# Binder replacements at the surface of a CHC2-type zinc finger protein

The starting design is a 66-residue helical minibinder that lays its first helix across the strands and adjoining loops of a CHC2-type zinc finger domain-containing protein from Acidobacteriota. All structures and binding outcomes here are computed predictions rather than measurements.

Target: MAIANEEIFKLKQSIKLSEVMRSRGVELKRKGKQMFGLCPFHAEETPSLAVDDGKGLWNCLGKCGVGGDVFSFIQKIDSCSFQAAFALLTENGNRKSENKKPKYKARKPTAEL

Starting design: MNDDYLEAKAELIFDFKAEIERGQYSEESLERFLQKLKENGLDADAEFFEKTYRKFAELIKKRLAQ

The two are predicted to dock like this:
């Protein structure tokens, strides 16, 4: 997988993480610098999902504790590879293809640490 | 319900994770982060993060000390 770091950086700068998350049905309320909502990856009644658009990070502060950047979010919510998440985000910036099926294999996240 | 509690926790966690992304992780930065969590009444979170990140740091140290 050889997407250049510069391309990844530019894409992250062009993306508002909260908007990507809202497009996947995550409801977020702003509180200061962060936004909060219900985590889409586990069931709970109390908002524990935190999002910081300035840093480009999200984290569940509750049971599951998952978090990351916009790529981690797309990989988890769409159950797809990093390459598929990257392609999706570049396509959403310009246009969409209907009936598109991923040809990418599911792969481990490469940027999560 | 303590929404201020969540906001403080989120800010501390994001500041720490941003340091990691910039390659600025160290045992000193970990200890500082844990102390900030405790100062904000987040002792359980401090225990969780200490166990998670200190164990990782120790594994790295063992690999370097061969």
């Amino acid at each position: 997988m050889a997407i250049a770091n510069e391309e990844i950086f530019k894409l992250k700068q062009s993306i508002k993480l909260s908007e990507v998350m809202r497009s996947r049905g995550v409801e977020l309320k702003r509180k200061g610098k962060q936004m909060f909502g219900l985590c889409p990856f586990h069931a709970e009644e109390t908002p524990s999902l935190a999002v910081d658009d300035g840093k480009g990070l999200w984290n569940c502060l509750g049971k599951c504790g998952v978090g990351g950047d916009v790529f981690s979010f797309i990989q988890k919510i769409d159950s797809c590879s990093f390459q598929a998440a990257f392609a999706l985000l570049t396509e959403n910036g310009n246009r969409k293809s209907e009936n598109k099926k991923p040809k990418y294999k599911a792969r481990k996240p490469t940027a999560e640490l | 319900m303590n929404d201020d509690y969540l906001e403080a926790k989120a800010e501390l966690i994001f500041d720490f994770k941003a340091e990691i992304e910039r390659g600025q992780y160290s045992e000193e930065s970990l200890e500082r982060f844990l102390q900030k969590l405790k100062e904000n009444g987040l002792d359980a979170d401090a225990e969780f993060f200490e166990k998670t990140y200190r164990k990782f740091a120790e594994l790295i140290k063992k690999r370097l000390a061969q």

Binder Phe14 sits among target Gln34, Ala50 to Asp52 and Leu57 to Asn59, while binder Leu6 and Ala10 rest against target Phe36. Binder Asp3 and Asp15 form salt bridges with target Lys31 and Lys55, respectively. Every replacement is in the binder, and each mutant is made from and compared with the best design so far.

## Helix 1 and the target strands

With Lys17Met, Glu47Pro and Leu64Met, predicted binding is much stronger. Lys17 in helix 1 hydrogen bonds to target Asn59, whereas methionine packs against target Leu57, Asn59 and Gly68, a patch that may suit a flexible, nonpolar chain. In helix 3, Pro47 makes no lasting contact and Met64 grazes target Asn5. The binder also shifts position, so credit is uncertain. All three replacements are kept.

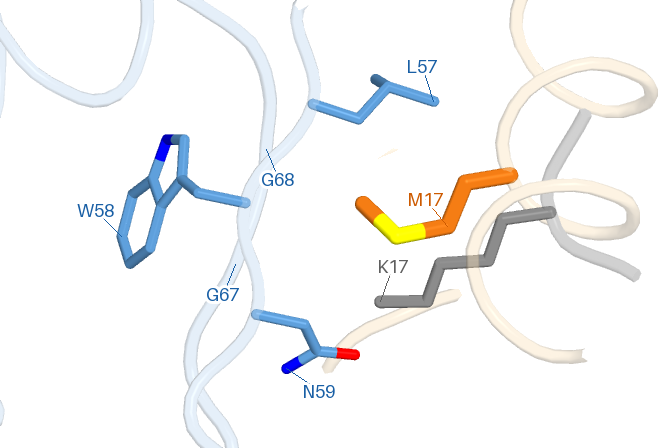
Lys17Met beside target Leu57, Asn59 and Gly68, with the old side chain gray, the new one orange and target residues blue. Each close-up shows one of several predicted models, with close polar atoms joined by dashes; a bond that most other predictions lack is treated as absent in the text.

Phe14Tyr, Ile60Ala and Met64Gln give a mutant far inferior by the score. Tyrosine adds hydrogen bonds to the target backbone at Ala50 and Asn59 but no longer packs on target Val51, suggesting that its hydroxyl alters the ring's fit. The other two positions had only marginal contacts. The mutant is dropped.

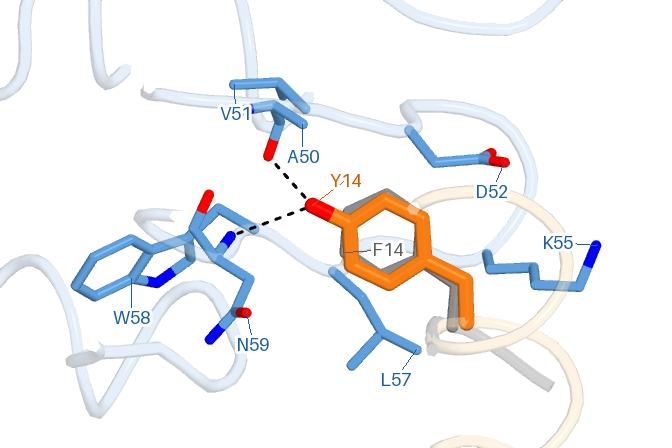
Phe14Tyr among target Ala50, Val51, Asp52, Leu57, Trp58 and Asn59.

The predicted effect of Glu7Lys, Glu21Pro and Phe56Asn is strongly negative. Lys7 trades target Lys31 for Phe36. Pro21 loses a salt bridge to target Lys12 and may strain helix 1. In helix 3, Asn56 gives up the phenylalanine's packing on target Leu57, Gly68 and Asp69. Any of these could contribute, and none is kept.

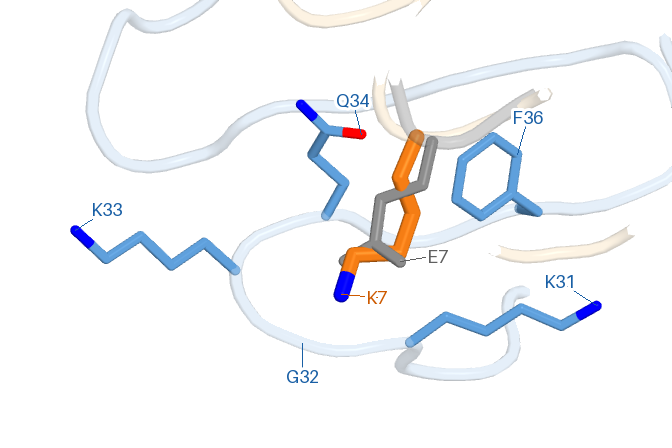
Glu7Lys near target Lys31, Gln34 and Phe36.

## The flanks of the interface

Glu7Met with Arg63Gln strengthens predicted binding. Met7 keeps contact with target Lys31 and adds nonpolar packing on target Phe36. Arg63 pairs with target Asp69 but lies near the like charge of target Lys12. Neutral glutamine hydrogen bonds to both and packs on target Ile8 and Phe82, plausibly relieving that repulsion. The pair is carried forward.

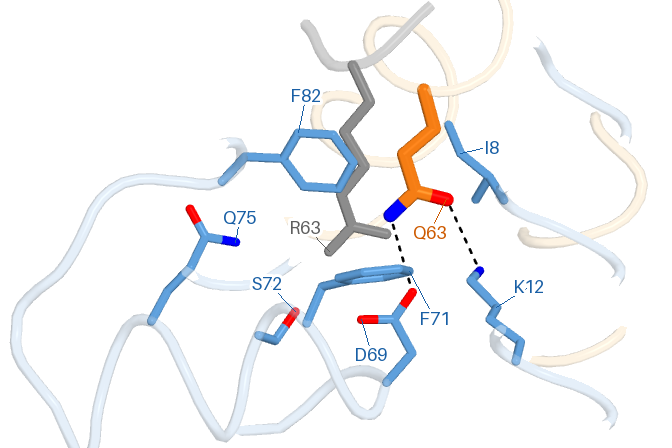
Arg63Gln among target Ile8, Lys12, Asp69 and Phe82.

Lys9Phe, Ile13Gln and Phe48His leave predicted binding about the same. Phe9 gains contact with target Leu61, Gln13 adds a hydrogen bond to target Asn59, and His48 bonds to the backbone of target Gly62. Losses elsewhere, including the bond from binder Tyr53 to target Asn59, may offset these gains. The mutant is not adopted.

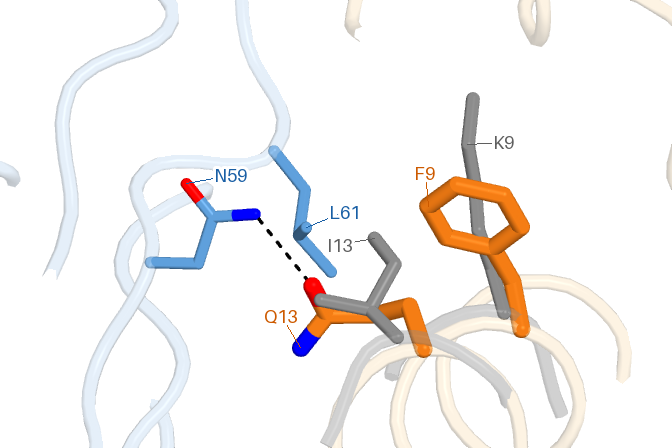
Ile13Gln and Lys9Phe beside target Asn59 and Leu61.

Combining Leu6Met, Ala44Gly and Phe48His has a positive predicted effect. Leu6 packs only on target Phe36, while the longer methionine also reaches target Ser48 and Leu61. His48 again bonds to target Gly62, and Gly44 lies in a loop without lasting target contact. Methionine's reach is a plausible cause, though not isolated. This becomes the best design so far.

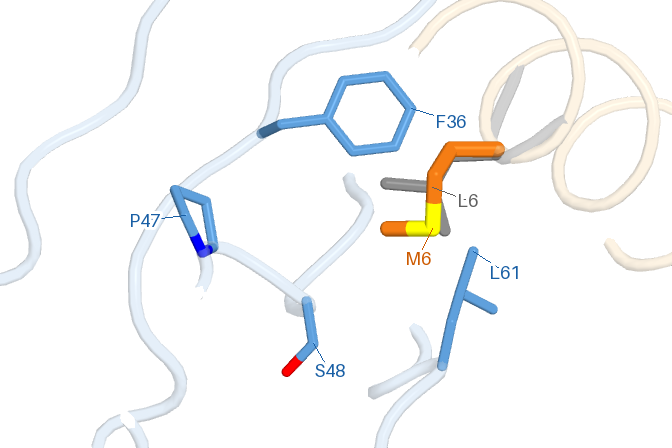
Leu6Met beside target Phe36, Ser48 and Leu61.

## Along helix 1 and its charged partners

Predicted binding is weaker with Ala10Leu, Ile13Gln and Glu21Ser. Leucine extends the alanine's contacts to target Ala50 and Leu61, but binder Met6 loses target Ser48. Gln13 only brushes target Asn59 and Leu61, and Ser21 forfeits the salt bridge to target Lys12. The mutant is discarded.

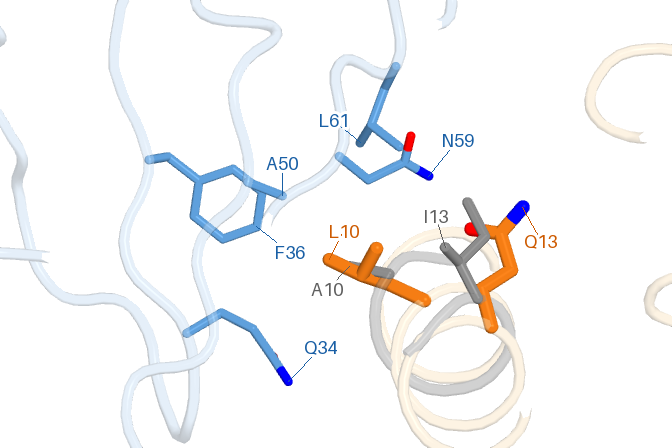
Ala10Leu and Ile13Gln near target Gln34, Phe36, Ala50, Asn59 and Leu61.

Ala10Leu paired with Glu21Gly is also inferior by the score and is not kept. Gly21 loses the salt bridge and generally stabilizes helices poorly. Leu10 again adds contacts while binder Met6 and Met17 lose target Ser48 and Leu57, respectively, hinting that its bulk displaces its neighbors.

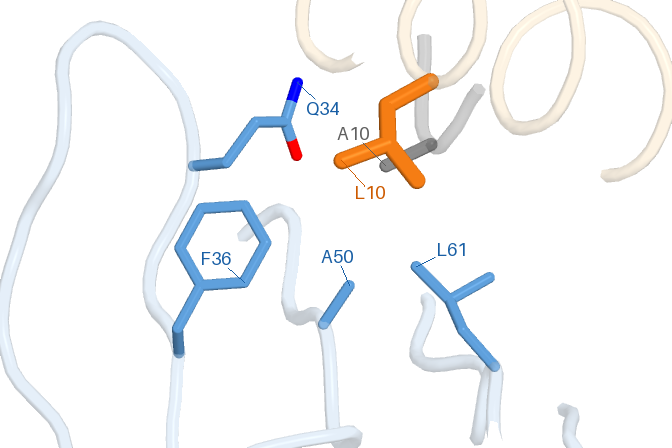
Ala10Leu against target Gln34, Phe36, Ala50 and Leu61.

For Asp15Gly, Glu21Asp and Gln66Glu, the predicted effect is negative. Asp21 preserves the salt bridge to target Lys12, and the terminal position 66 had little contact to lose. Gly15 removes the salt bridge to target Lys55 and may loosen the helix, making it a reasonable suspect. The best design so far stands.

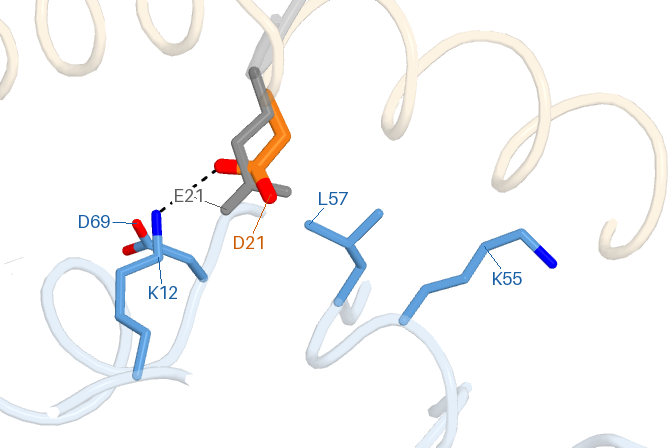
Glu21Asp near target Lys12 and Asp69.

Asp3Glu, Ile13Leu and Gln63Glu weaken predicted binding and are set aside. Glu3 and Leu13 retain their predecessors' partners, target Lys31 and Asn59. Glu63 forms a salt bridge with target Lys12 but brings negative charge close to target Asp69. This mirrors the conflict seen with arginine and suggests that a neutral residue suits the site.

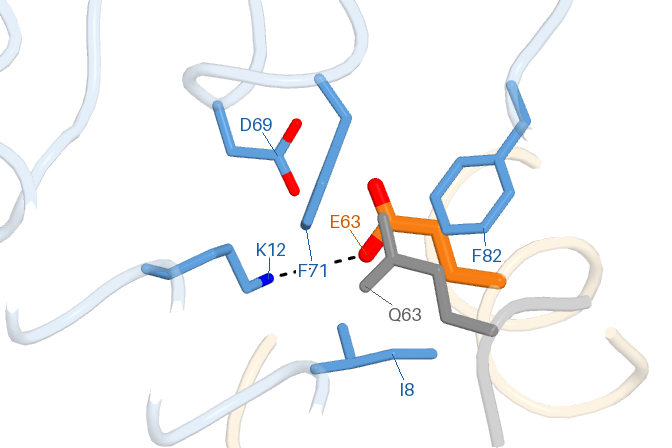
Gln63Glu near target Lys12, Asp69 and Phe82.

Lys9Phe with Ala10Leu makes predicted binding much weaker. Phe9, like the lysine, finds no steady partner. Leu10 reaches target Ala50 and Leu61, but binder Met6 loses target Ser48 and Leu61, and binder Met7 loses target Lys31. Crowding is again a likely explanation. Neither replacement is kept.

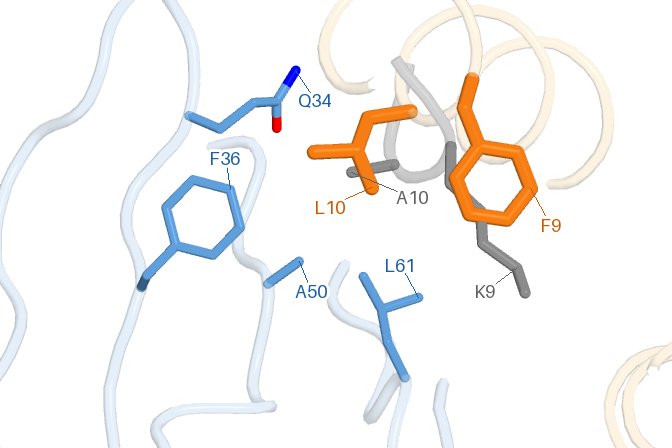
Ala10Leu and Lys9Phe with target Gln34, Phe36, Ala50 and Leu61.

## The start of helix 1 and the supporting helices

Asp3Glu and Lys38Arg produce no appreciable change in predicted binding. Either acid at position 3 pairs with target Lys31, and neither base at position 38 in helix 2 engages the target. The best design so far is retained.

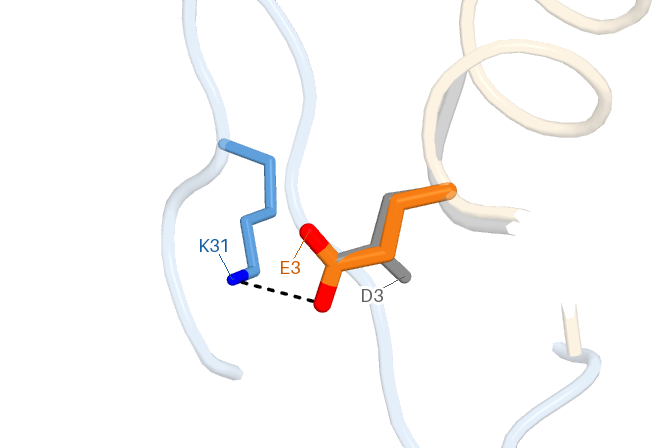
Asp3Glu beside target Lys31.

The mutant carrying Asp3Glu, Glu31Arg and Leu59Ile is superior by the score, and all three are carried forward. Glu3 keeps the same salt bridge, while binder Arg31 and Ile59 make no lasting target contact. Binder Gln63 even loses its hydrogen bonds to target Lys12 and Asp69. The contacts do not explain the gain.

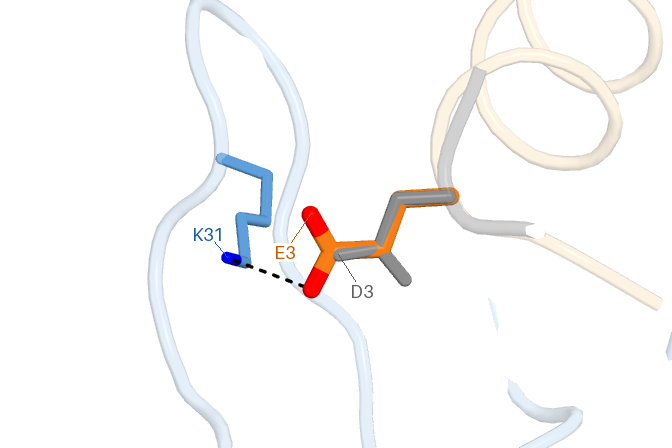
Asp3Glu with its partner, target Lys31.

## The central strands and neighboring loop

Met7Ile, Phe14Tyr and Asp15Ala have a strongly negative predicted effect. Ile7 keeps target Phe36 but loses target Lys31, and Ala15 cannot form the salt bridge to target Lys55. Tyr14 again gains backbone hydrogen bonds while losing target Val51, so those bonds appear insufficient to offset the losses. The mutant is dropped.

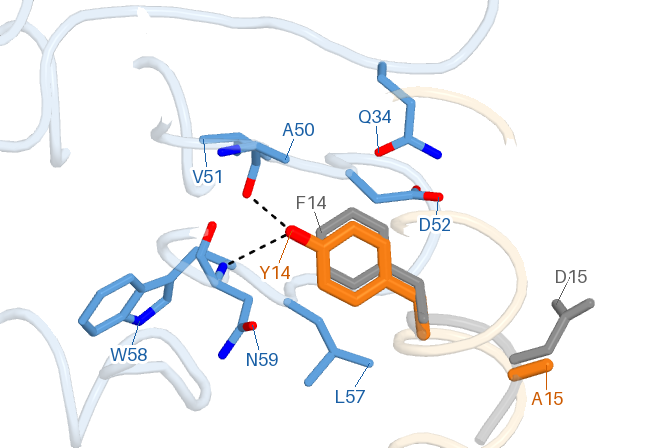
Phe14Tyr and Asp15Ala near target Ala50, Val51, Asp52, Leu57 and Asn59.

With Ala10Leu and Thr52Ser, predicted binding is far weaker, and neither is kept. In helix 3, serine retains the hydrogen bond to the backbone of target Gly65 and adds one to Gly67. Lacking threonine's methyl group, however, it no longer packs on target Val66. Leu10 once more coincides with binder Met6 losing target Ser48.

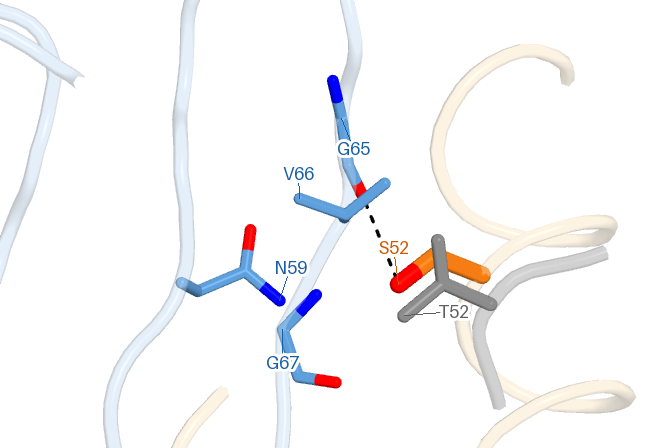
Thr52Ser beside target Gly65, Val66 and Gly67.

Ile13Glu, Met17Phe and Phe49Leu yield a design much inferior by the score. Glu13 exchanges packing on target Asn59 for a hydrogen bond, and Leu49 loses only faint contacts. Phe17 touches target Asn59 instead of Leu57 and Gly68, perhaps because a rigid ring cannot follow methionine's path. The binder shifts, and its Thr52 and Tyr53 lose their hydrogen bonds to the target. The mutant is discarded.

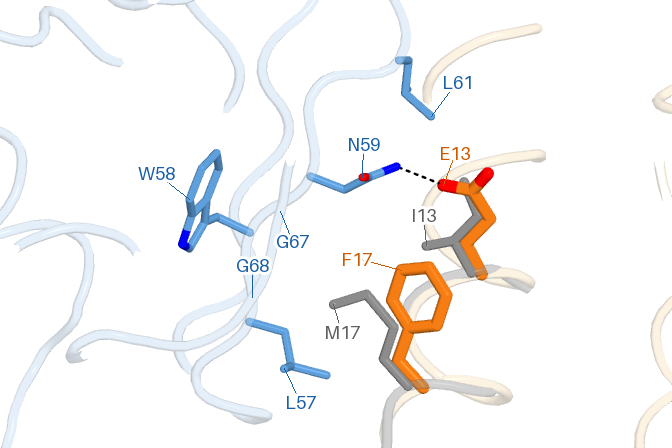
Met17Phe and Ile13Glu near target Leu57, Asn59 and Gly68.

The predicted effect of Ala10Thr, Ile13Leu and Glu21Lys is strongly negative. Thr10 and Leu13 keep the same partners, although β-branched threonine is less favorable in a helix than alanine. Lys21 swaps the salt bridge to target Lys12 for a hydrogen bond to the backbone of target Lys55, probably a poor exchange. None is adopted.

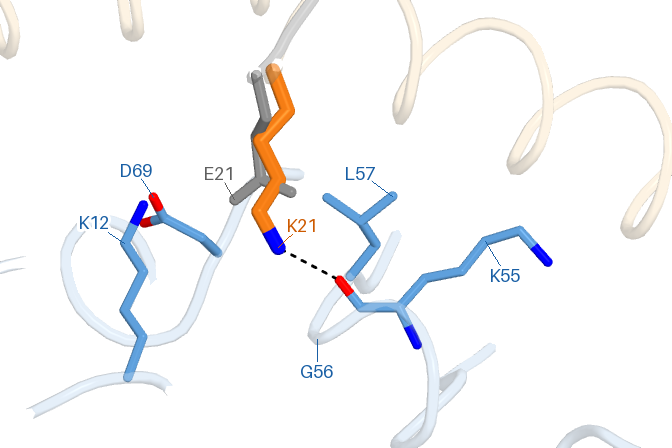
Glu21Lys near target Lys12, Lys55 and Asp69.

Phe14Leu, Met17Leu and Ile60Leu greatly weaken predicted binding. Leu14 retains target Leu57 and Trp58 but loses Ala50 to Asp52, suggesting that it underfills the site. Leu17 trades target Gly68 for Asn59, and position 60 remains marginal. This mutant is also set aside.

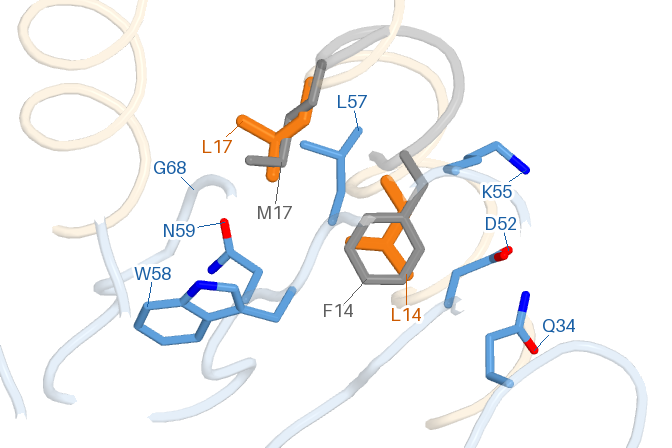
Phe14Leu and Met17Leu near target Asp52, Leu57, Trp58, Asn59 and Gly68.

## What the target favors

The overall best design comes from the mutant that adds Asp3Glu, Glu31Arg and Leu59Ile. Its modelled interface is confident, and its predicted binding is much stronger than that of the starting design.

Final design: MNEDYMMAKAELIFDFMAEIERGQYSEESLRRFLQKLKENGLDGDAPHFEKTYRKFAEIIKKQMAQ

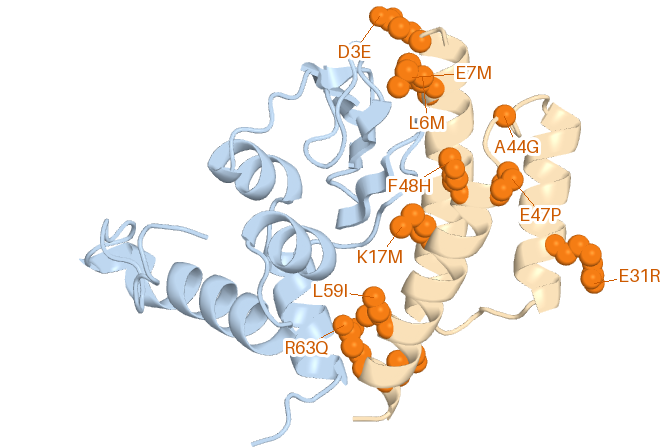
The final complex, with the target pale blue, the binder pale orange and side chains that differ from the start as orange spheres.

Because replacements come in groups, preferences at single positions are inferences. The predictions favor a largely nonpolar face on binder helix 1: phenylalanine at 14 against the target strands, flexible methionines at 6 and 7 around target Phe36, methionine at 17 against target Leu57 and Gly68, and a small alanine at 10. Acids at binder positions 3, 15 and 21 complement target Lys31, Lys55 and Lys12.

In binder helix 3, the favored design uses Thr52 against target Gly65 and Val66, Tyr53 to bond with target Asn59, Phe56 against target Leu57 and Gly68, and a neutral glutamine at 63 near the target's mixed charges. The predictions argue against enlarging position 10, placing tyrosine or leucine at 14, removing the acids at 15 and 21, or putting a charge at 63. Extra contacts seem to offer little when they cost the packing of neighboring residues.